# Side-chain replacements in a minibinder against a tail-specific protease domain

The target was a tail-specific protease domain-containing protein. Its binding site combined a hydrophobic patch of leucine, proline and tyrosine, several acidic side chains, and a stretch of accessible backbone near a tryptophan.

Target sequence: MDWTPQVETLCAQLTEHYVLPEVGAEIAEILRKRLAAGAYAGIPGDEAFAAAVTEDLQSVNGDKHLRLIHSVDEVPVDDPSDAALYKAEISLSGYGFARVERLPGNIGYIDTTMFCQPETAGDRAVAAMTLVADTDALVFDVRRNRGGSPGMVALICSYFFGLDEPTHLNSIYWRGTGHTDQSWTLPYVPGPRFGPSKPIYVLTSSLTFSGAEELAYDLQTRDRATIVGERTRGGANPGGRYYVGPHLKSAVPSGRAVNPVRGDNWEGVGVAPDIEATAEEAFGRAYGLALRHVLTLGEDGARRAVAAEAREALAAL

Starting binder sequence: GVNFDEENPEKYTVEELEAMEMELVREYRDLVEAGLAGSAAARQAFDLYHFVKAQKYRANGRSF

Predicted starting complex, target first:
Amino acid sequence: MDWTPQVETLCAQLTEHYVLPEVGAEIAEILRKRLAAGAYAGIPGDEAFAAAVTEDLQSVNGDKHLRLIHSVDEVPVDDPSDAALYKAEISLSGYGFARVERLPGNIGYIDTTMFCQPETAGDRAVAAMTLVADTDALVFDVRRNRGGSPGMVALICSYFFGLDEPTHLNSIYWRGTGHTDQSWTLPYVPGPRFGPSKPIYVLTSSLTFSGAEELAYDLQTRDRATIVGERTRGGANPGGRYYVGPHLKSAVPSGRAVNPVRGDNWEGVGVAPDIEATAEEAFGRAYGLALRHVLTLGEDGARRAVAAEAREALAAL
Amino acid sequence: GVNFDEENPEKYTVEELEAMEMELVREYRDLVEAGLAGSAAARQAFDLYHFVKAQKYRANGRSF
């Protein structure tokens, strides 16, 4: 098969958009050389081509956001992200909120799989935060969360800080405009707040990626949460999707995160946990810490039943 | 308040979107300080802020 049109299109997209221009030029040269050497000629279809090209795209600096993506459905030329299909899919997956619970011992638990944009899923975040608002500690699970909207990260995090002063959570530098977007906690959120002082334990895994890593890093560098689990995957370069062919689209990072506390990000290295545990052990470890916290709050009056729940749950771990 | 054309969001520059975002944050703060955090006006400002923010990300070439 002749993949020349697809490779030329992708190289143009790299040159125009990639957040590291010199690296993008180096990758484009690699792709053109491999095309000219016949490296792609034996590849029989779009899916295998996307996999082979993705390996080459990541060969210089390992940017895991930089990909060629095979789509089973035809890619809309005007909207390579396919907003209509995306919107339909997220409505069937709880808008990224897989579970929301008050666990025994009065511990909140929120299990997330992605961070949808607040204009679409903000009401779901508000509902989740409302349900757990009066719990004594929160386990916020991003072990299976591969990221999403910085706006949703900012919205969720706004429930975890005080309102007296806004908190600068993160920045994104964008190559195309030279502009830097700042993510701050909001001055107002709907519903009750979890608050700035009750313990939060964020569960991570080696699959935790992108916007989910931002949430973990924002909270870690501000000492607002304890990260429990595995080092995360290491993707801090956001960007857009672009049409390459009827069943092919690219993800080309055009932005770069900048943490305002440390002046760095998690690209290539991930977010290190504060308490190291396997993904499978992380919940039990965090739940135990949360239950021990609850037991420090006393057992007078209404707290008697909660303390009894916490002791029972802790013993069962 | 901010008059955002949701049907033609691509017409705004990044600079215009930033100005709208700042005005909406100011509107939030004023409503909260006036004891109107639960009002329809506060809800409208919240919703519009997120639409404006999303368009700013798109204008910068975002992926999510």

All structures and outcomes here reflect a prediction model's picture of the interface, and none was measured.

The binder had 64 residues. Its first helix lay against target Pro187 and Tyr188, its second ran past Leu186, Glu119 and Asp181, and its C-terminal loop formed backbone hydrogen bonds with target Gly239 and Gly240. A script chose each replacement and applied it to the best design so far, which also served as the comparison.

## Step 1: His50Val

Binder His50, in the second helix, rested against target Pro118 and Glu119. With valine there, computed binding went down sharply, and the starting design stayed.

The variant could not be placed reliably on the target, so its contacts were unknown. Valine is shorter, lacks polar groups and is a poor helix former, so lost reach or a less stable helix may have been responsible.

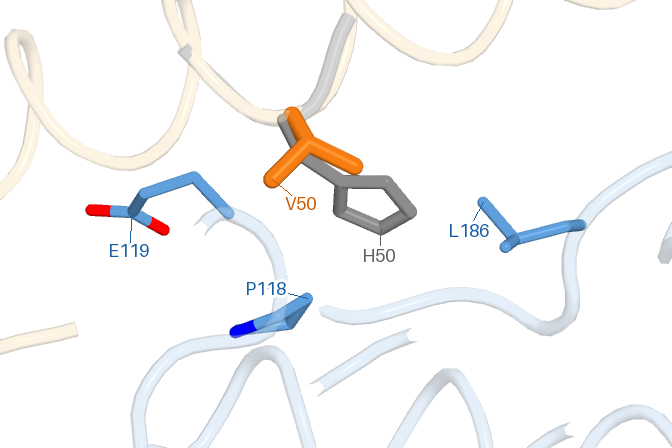
His50Val laid onto the earlier design's pose, with the old side chain in gray, the new one in orange, and target Pro118, Glu119 and Leu186 in blue. Only one of the repeated predictions is pictured each time, with dashes for its possible hydrogen bonds; the description keeps to bonds found in a majority of the models.

## Step 2: Phe46Leu

One helical turn earlier, binder Phe46 sat among target Leu155, Leu186 and Pro190. Leucine was predicted to be strongly deleterious and was discarded.

Again there was no trustworthy model of the complex. Since leucine is also hydrophobic, the patch probably needed the size and flat face of the aromatic ring.

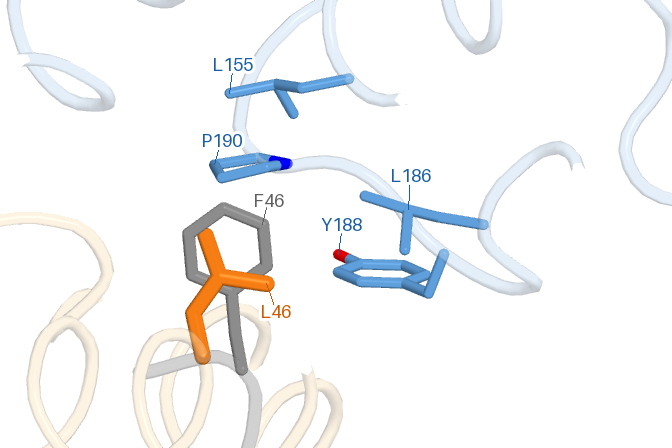
Phe46Leu with target Leu155, Leu186, Tyr188 and Pro190.

## Step 3: Arg62Met

In the binder's C-terminal loop, Arg62 leaned on target Trp174. Computed binding went up by a large margin with methionine, and this variant became the best design so far.

Met62 kept the Trp174 contact and also reached target Pro150 and Pro238, while binder Ser63 gained contact with target Arg241. A flexible, uncharged side chain likely suited these nonpolar rings better than arginine, whose charged tip is costly to remove from water.

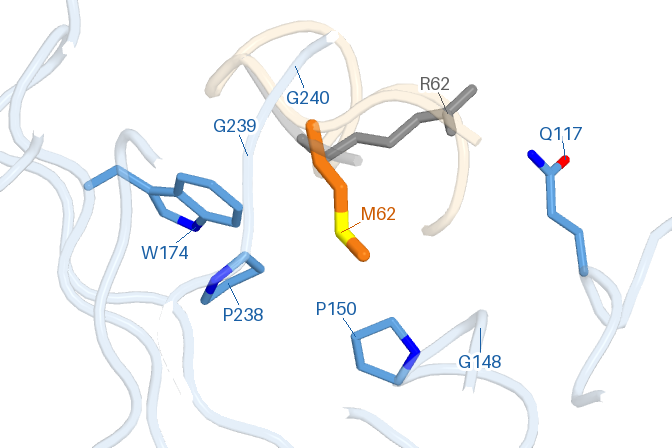
Arg62Met among target residues including Pro150, Trp174 and Pro238.

## Step 4: Phe64Leu

The binder's terminal residue, Phe64, lay against target Gln117 and Ser149. Changing it to leucine was predicted to be neutral, so phenylalanine stayed.

Leu64 touched target Tyr86 instead. Elsewhere, binder Tyr57 met target Asp181, and binder His50 lost contact with target Glu119. A mobile chain end may simply have traded one resting place for a comparable one.

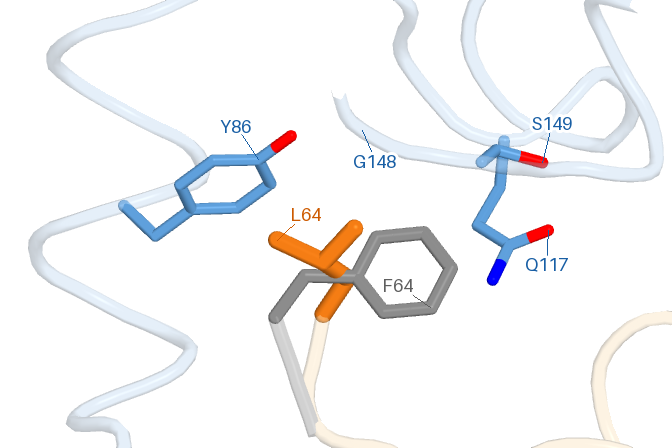
Phe64Leu with target Tyr86, Gln117, Gly148 and Ser149.

## Step 5: Ala59His

Near the end of the second helix, binder Ala59 only grazed target Thr177. Histidine made computed binding go down and was not kept.

His59 had equally little contact with Thr177, but binder Ser63 no longer sat snugly against target Gly240 and Arg241. The larger residue, which favors helices less than alanine does, may have disturbed the adjoining loop while adding nothing of its own.

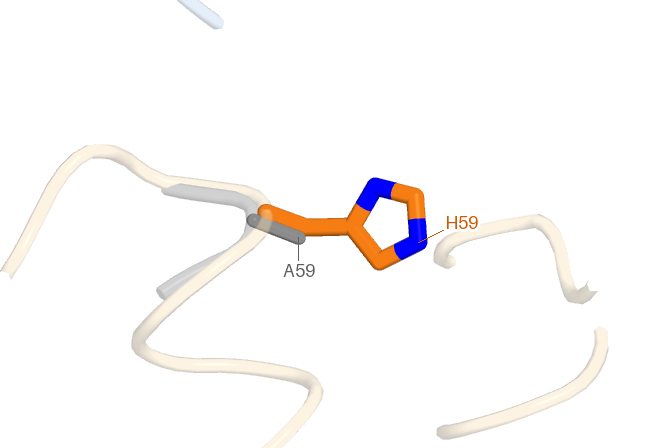
Ala59His, with no target residue close enough to be drawn.

## Step 6: Tyr28Met

In the best design so far, Tyr28 of the binder's first helix contacted target Tyr188. Methionine was predicted to be beneficial and was carried forward alongside Met62.

Met28 touched both Pro187 and Tyr188 of the target. The second helix gained contacts too, with binder Ala42, Arg43 and Phe46 meeting target Tyr188, Pro190 and Leu186, respectively. The slimmer side chain plausibly let both helices settle more closely around the hydrophobic patch.

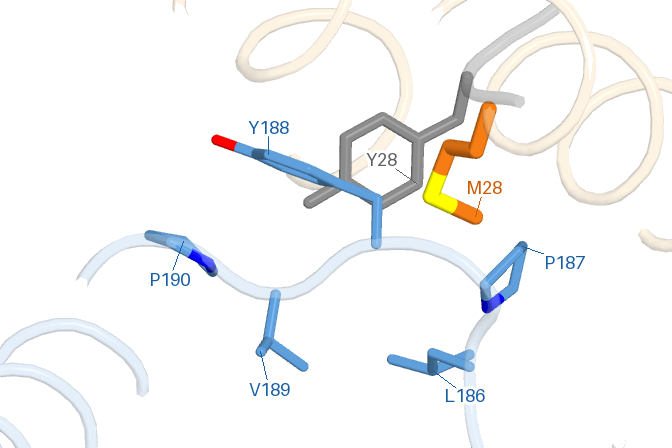
Tyr28Met beside the target loop from Leu186 to Pro190.

## Step 7: Asn60Leu

Binder Asn60, at the end of the second helix, touched target Trp174 and hydrogen-bonded to Thr177. Computed binding held steady with leucine, and asparagine was retained.

Leu60 lost the hydrogen bond but lay against target Trp174, His179 and Asp181. Binder Glu18 also came near the like-charged target Asp181, and binder Tyr57 parted from target Gly151. The broader packing may have roughly offset these costs.

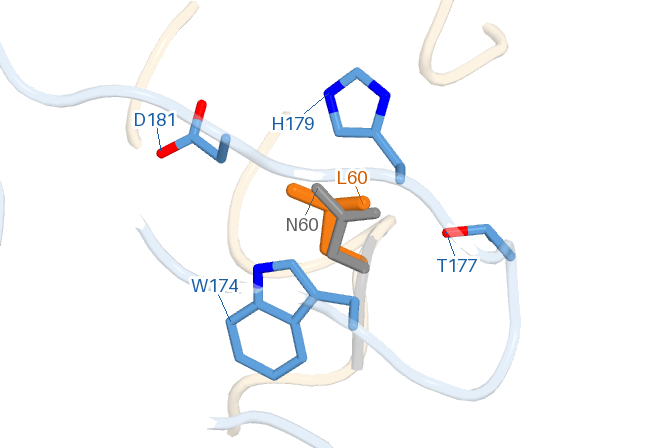
Asn60Leu with target Trp174, Thr177, His179 and Asp181.

## Step 8: Glu18Leu

Glu18, in the binder's first helix, made only glancing contact with target His179. Leucine left computed binding about where it was and was not adopted.

Leu18 found no consistent partner, and binder Ala54, Lys56 and Tyr57 lost packing against target Glu119, Asp181 and Gly151, respectively. Position 18 was probably too peripheral for its charge to matter much.

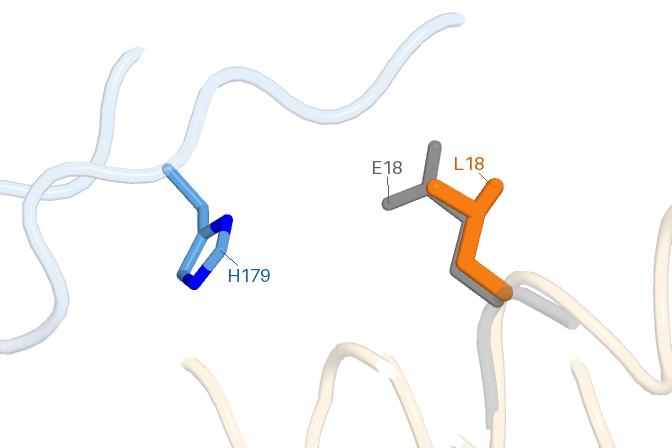
Glu18Leu near target His179.

## Step 9: Arg43Gly

In the second helix, binder Arg43 formed a salt bridge with target Asp123 and rested on Pro190. Removing the side chain was predicted to be neutral, and the design kept arginine.

Gly43 merely brushed target Tyr188. The contacts did not explain why the loss was tolerated, although exposed salt bridges often contribute little because water competes for both charges.

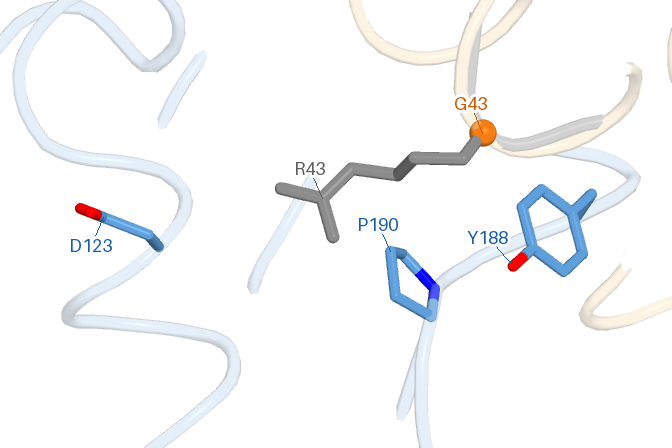
Arg43Gly with target Asp123, Tyr188 and Pro190.

## Step 10: Met62Leu

Met62, in the binder's terminal loop, nestled among target Pro150, Trp174 and Pro238. Computed binding hardly moved with leucine, so methionine remained.

Leu62 held on to Pro150 and Trp174 but missed Pro238. Binder Tyr57 exchanged packing against target Gly151 for a hydrogen bond to Ser183, and binder Ala54 left target Glu119. Together with step 3, this suggested that nonpolar character mattered more here than exact shape.

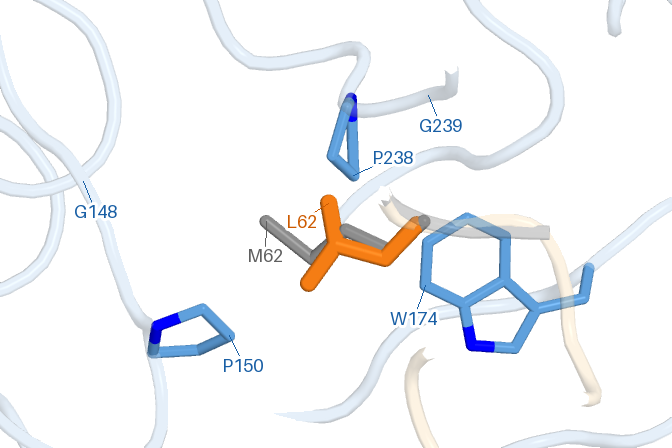
Met62Leu among target residues including Pro150, Trp174 and Pro238.

## Step 11: Lys56Asn

Lys56, in the binder's second helix, lay along target Asp181 and formed a salt bridge with it. The prediction for asparagine was neutral, and lysine stayed.

The shorter Asn56 scarcely reached Asp181, while binder Phe64 picked up target Pro150. Binder Lys53 also paired with Asp181 in the best design so far, which may have made Lys56 dispensable.

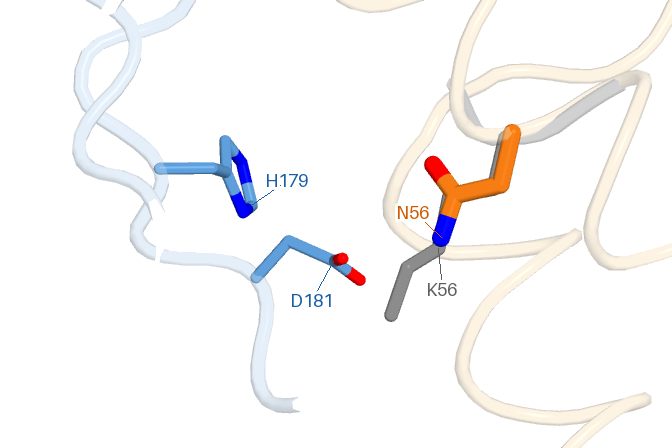
Lys56Asn with target His179 and Asp181.

## Step 12: Tyr49Phe

Binder Tyr49, midway along the second helix, pressed against target Leu186. Phenylalanine brought no clear change in computed binding and was set aside.

Phe49 preserved that contact, suggesting that the hydroxyl added little. Binder Phe64 gained target Pro150, while binder Ala54 and Tyr57 drew away from target Glu119 and Gly151.

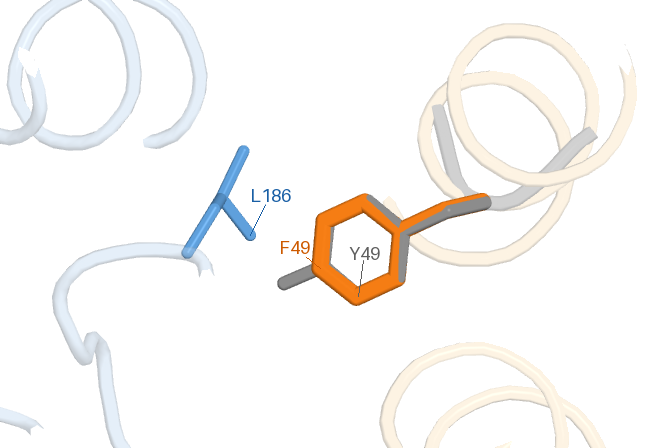
Tyr49Phe beside target Leu186.

## Step 13: Ser63Thr

In the terminal loop, binder Ser63 hydrogen-bonded to the backbones of target Gly239 and Arg241 and lay against Gly240 and Arg241. Threonine was predicted to be neutral, leaving serine in place.

Thr63 kept those hydrogen bonds and the Gly240 contact, added a hydrogen bond to target Ser81, and lost the packing against Arg241. The preserved backbone pairing probably mattered more than the extra methyl group.

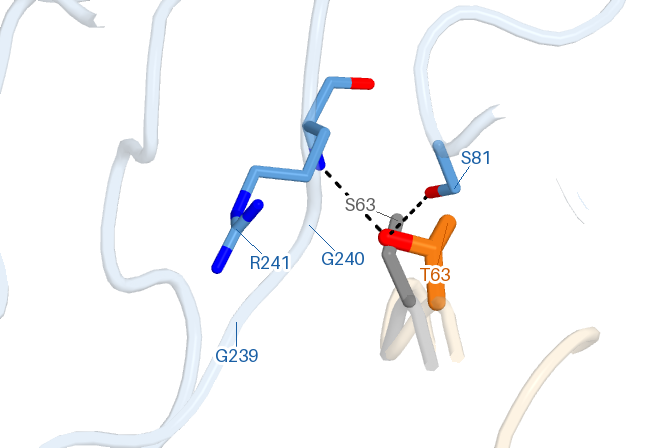
Ser63Thr with target Ser81, Gly239, Gly240 and Arg241.

## Step 14: Phe64Trp

At the binder's C terminus, Phe64 still touched target Gln117 and Ser149. With tryptophan, computed binding stayed about level, and the replacement was not kept.

Trp64 retained both contacts, added target Gly148, and hydrogen-bonded through its backbone to target Ser81. Binder Ala54 and Tyr57 again lost packing against target Glu119 and Gly151. As leucine was also tolerated, this position seemed to accept hydrophobic residues of quite different sizes.

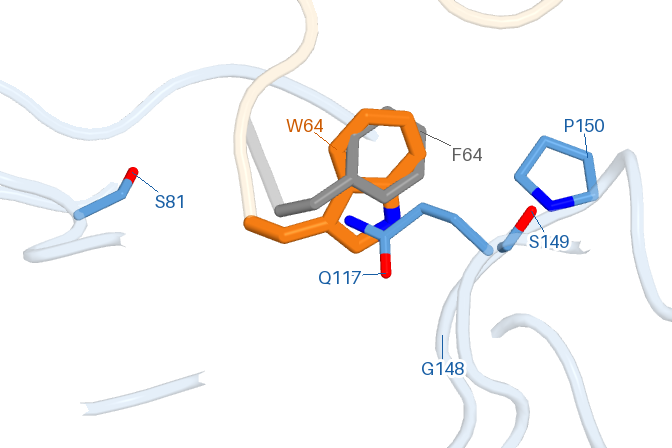
Phe64Trp with target Ser81, Gln117, Gly148, Ser149 and Pro150.

## The resulting design

The best design overall came from step 6 and carried Arg62Met and Tyr28Met. Its computed binding was far above that of the start, and its interface was predicted with confidence.

Final binder sequence: GVNFDEENPEKYTVEELEAMEMELVREMRDLVEAGLAGSAAARQAFDLYHFVKAQKYRANGMSF

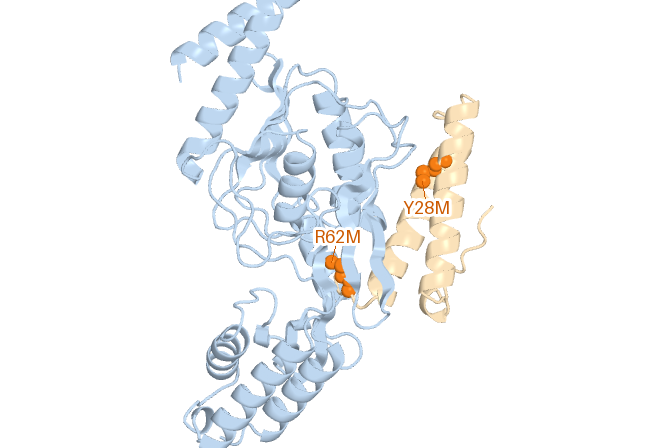
The whole final complex, with the target in pale blue, the binder in pale orange, and the changed side chains Met28 and Met62 as orange spheres.

## What this target wanted from a binder

The predictions favored well-fitted nonpolar side chains in two regions. At the target's Leu186 to Pro190 loop, they preferred aromatic phenylalanine at binder position 46 and flexible methionine at 28. Beside target Pro150 and Trp174, they preferred methionine or leucine at binder position 62, within a loop that paired with the target backbone at Gly239 and Gly240. Between these regions, histidine was strongly favored over valine at binder position 50, against target Pro118.

Binder positions 18, 43, 49, 56, 60, 63 and 64 tolerated the individual replacements tried, even where a salt bridge was lost, and extra contacts alone did not ensure better computed binding. The choices to avoid, according to the predictions, were shrinking Phe46 to leucine or His50 to valine, leaving a charged arginine at 62, and putting a bulky histidine in place of Ala59.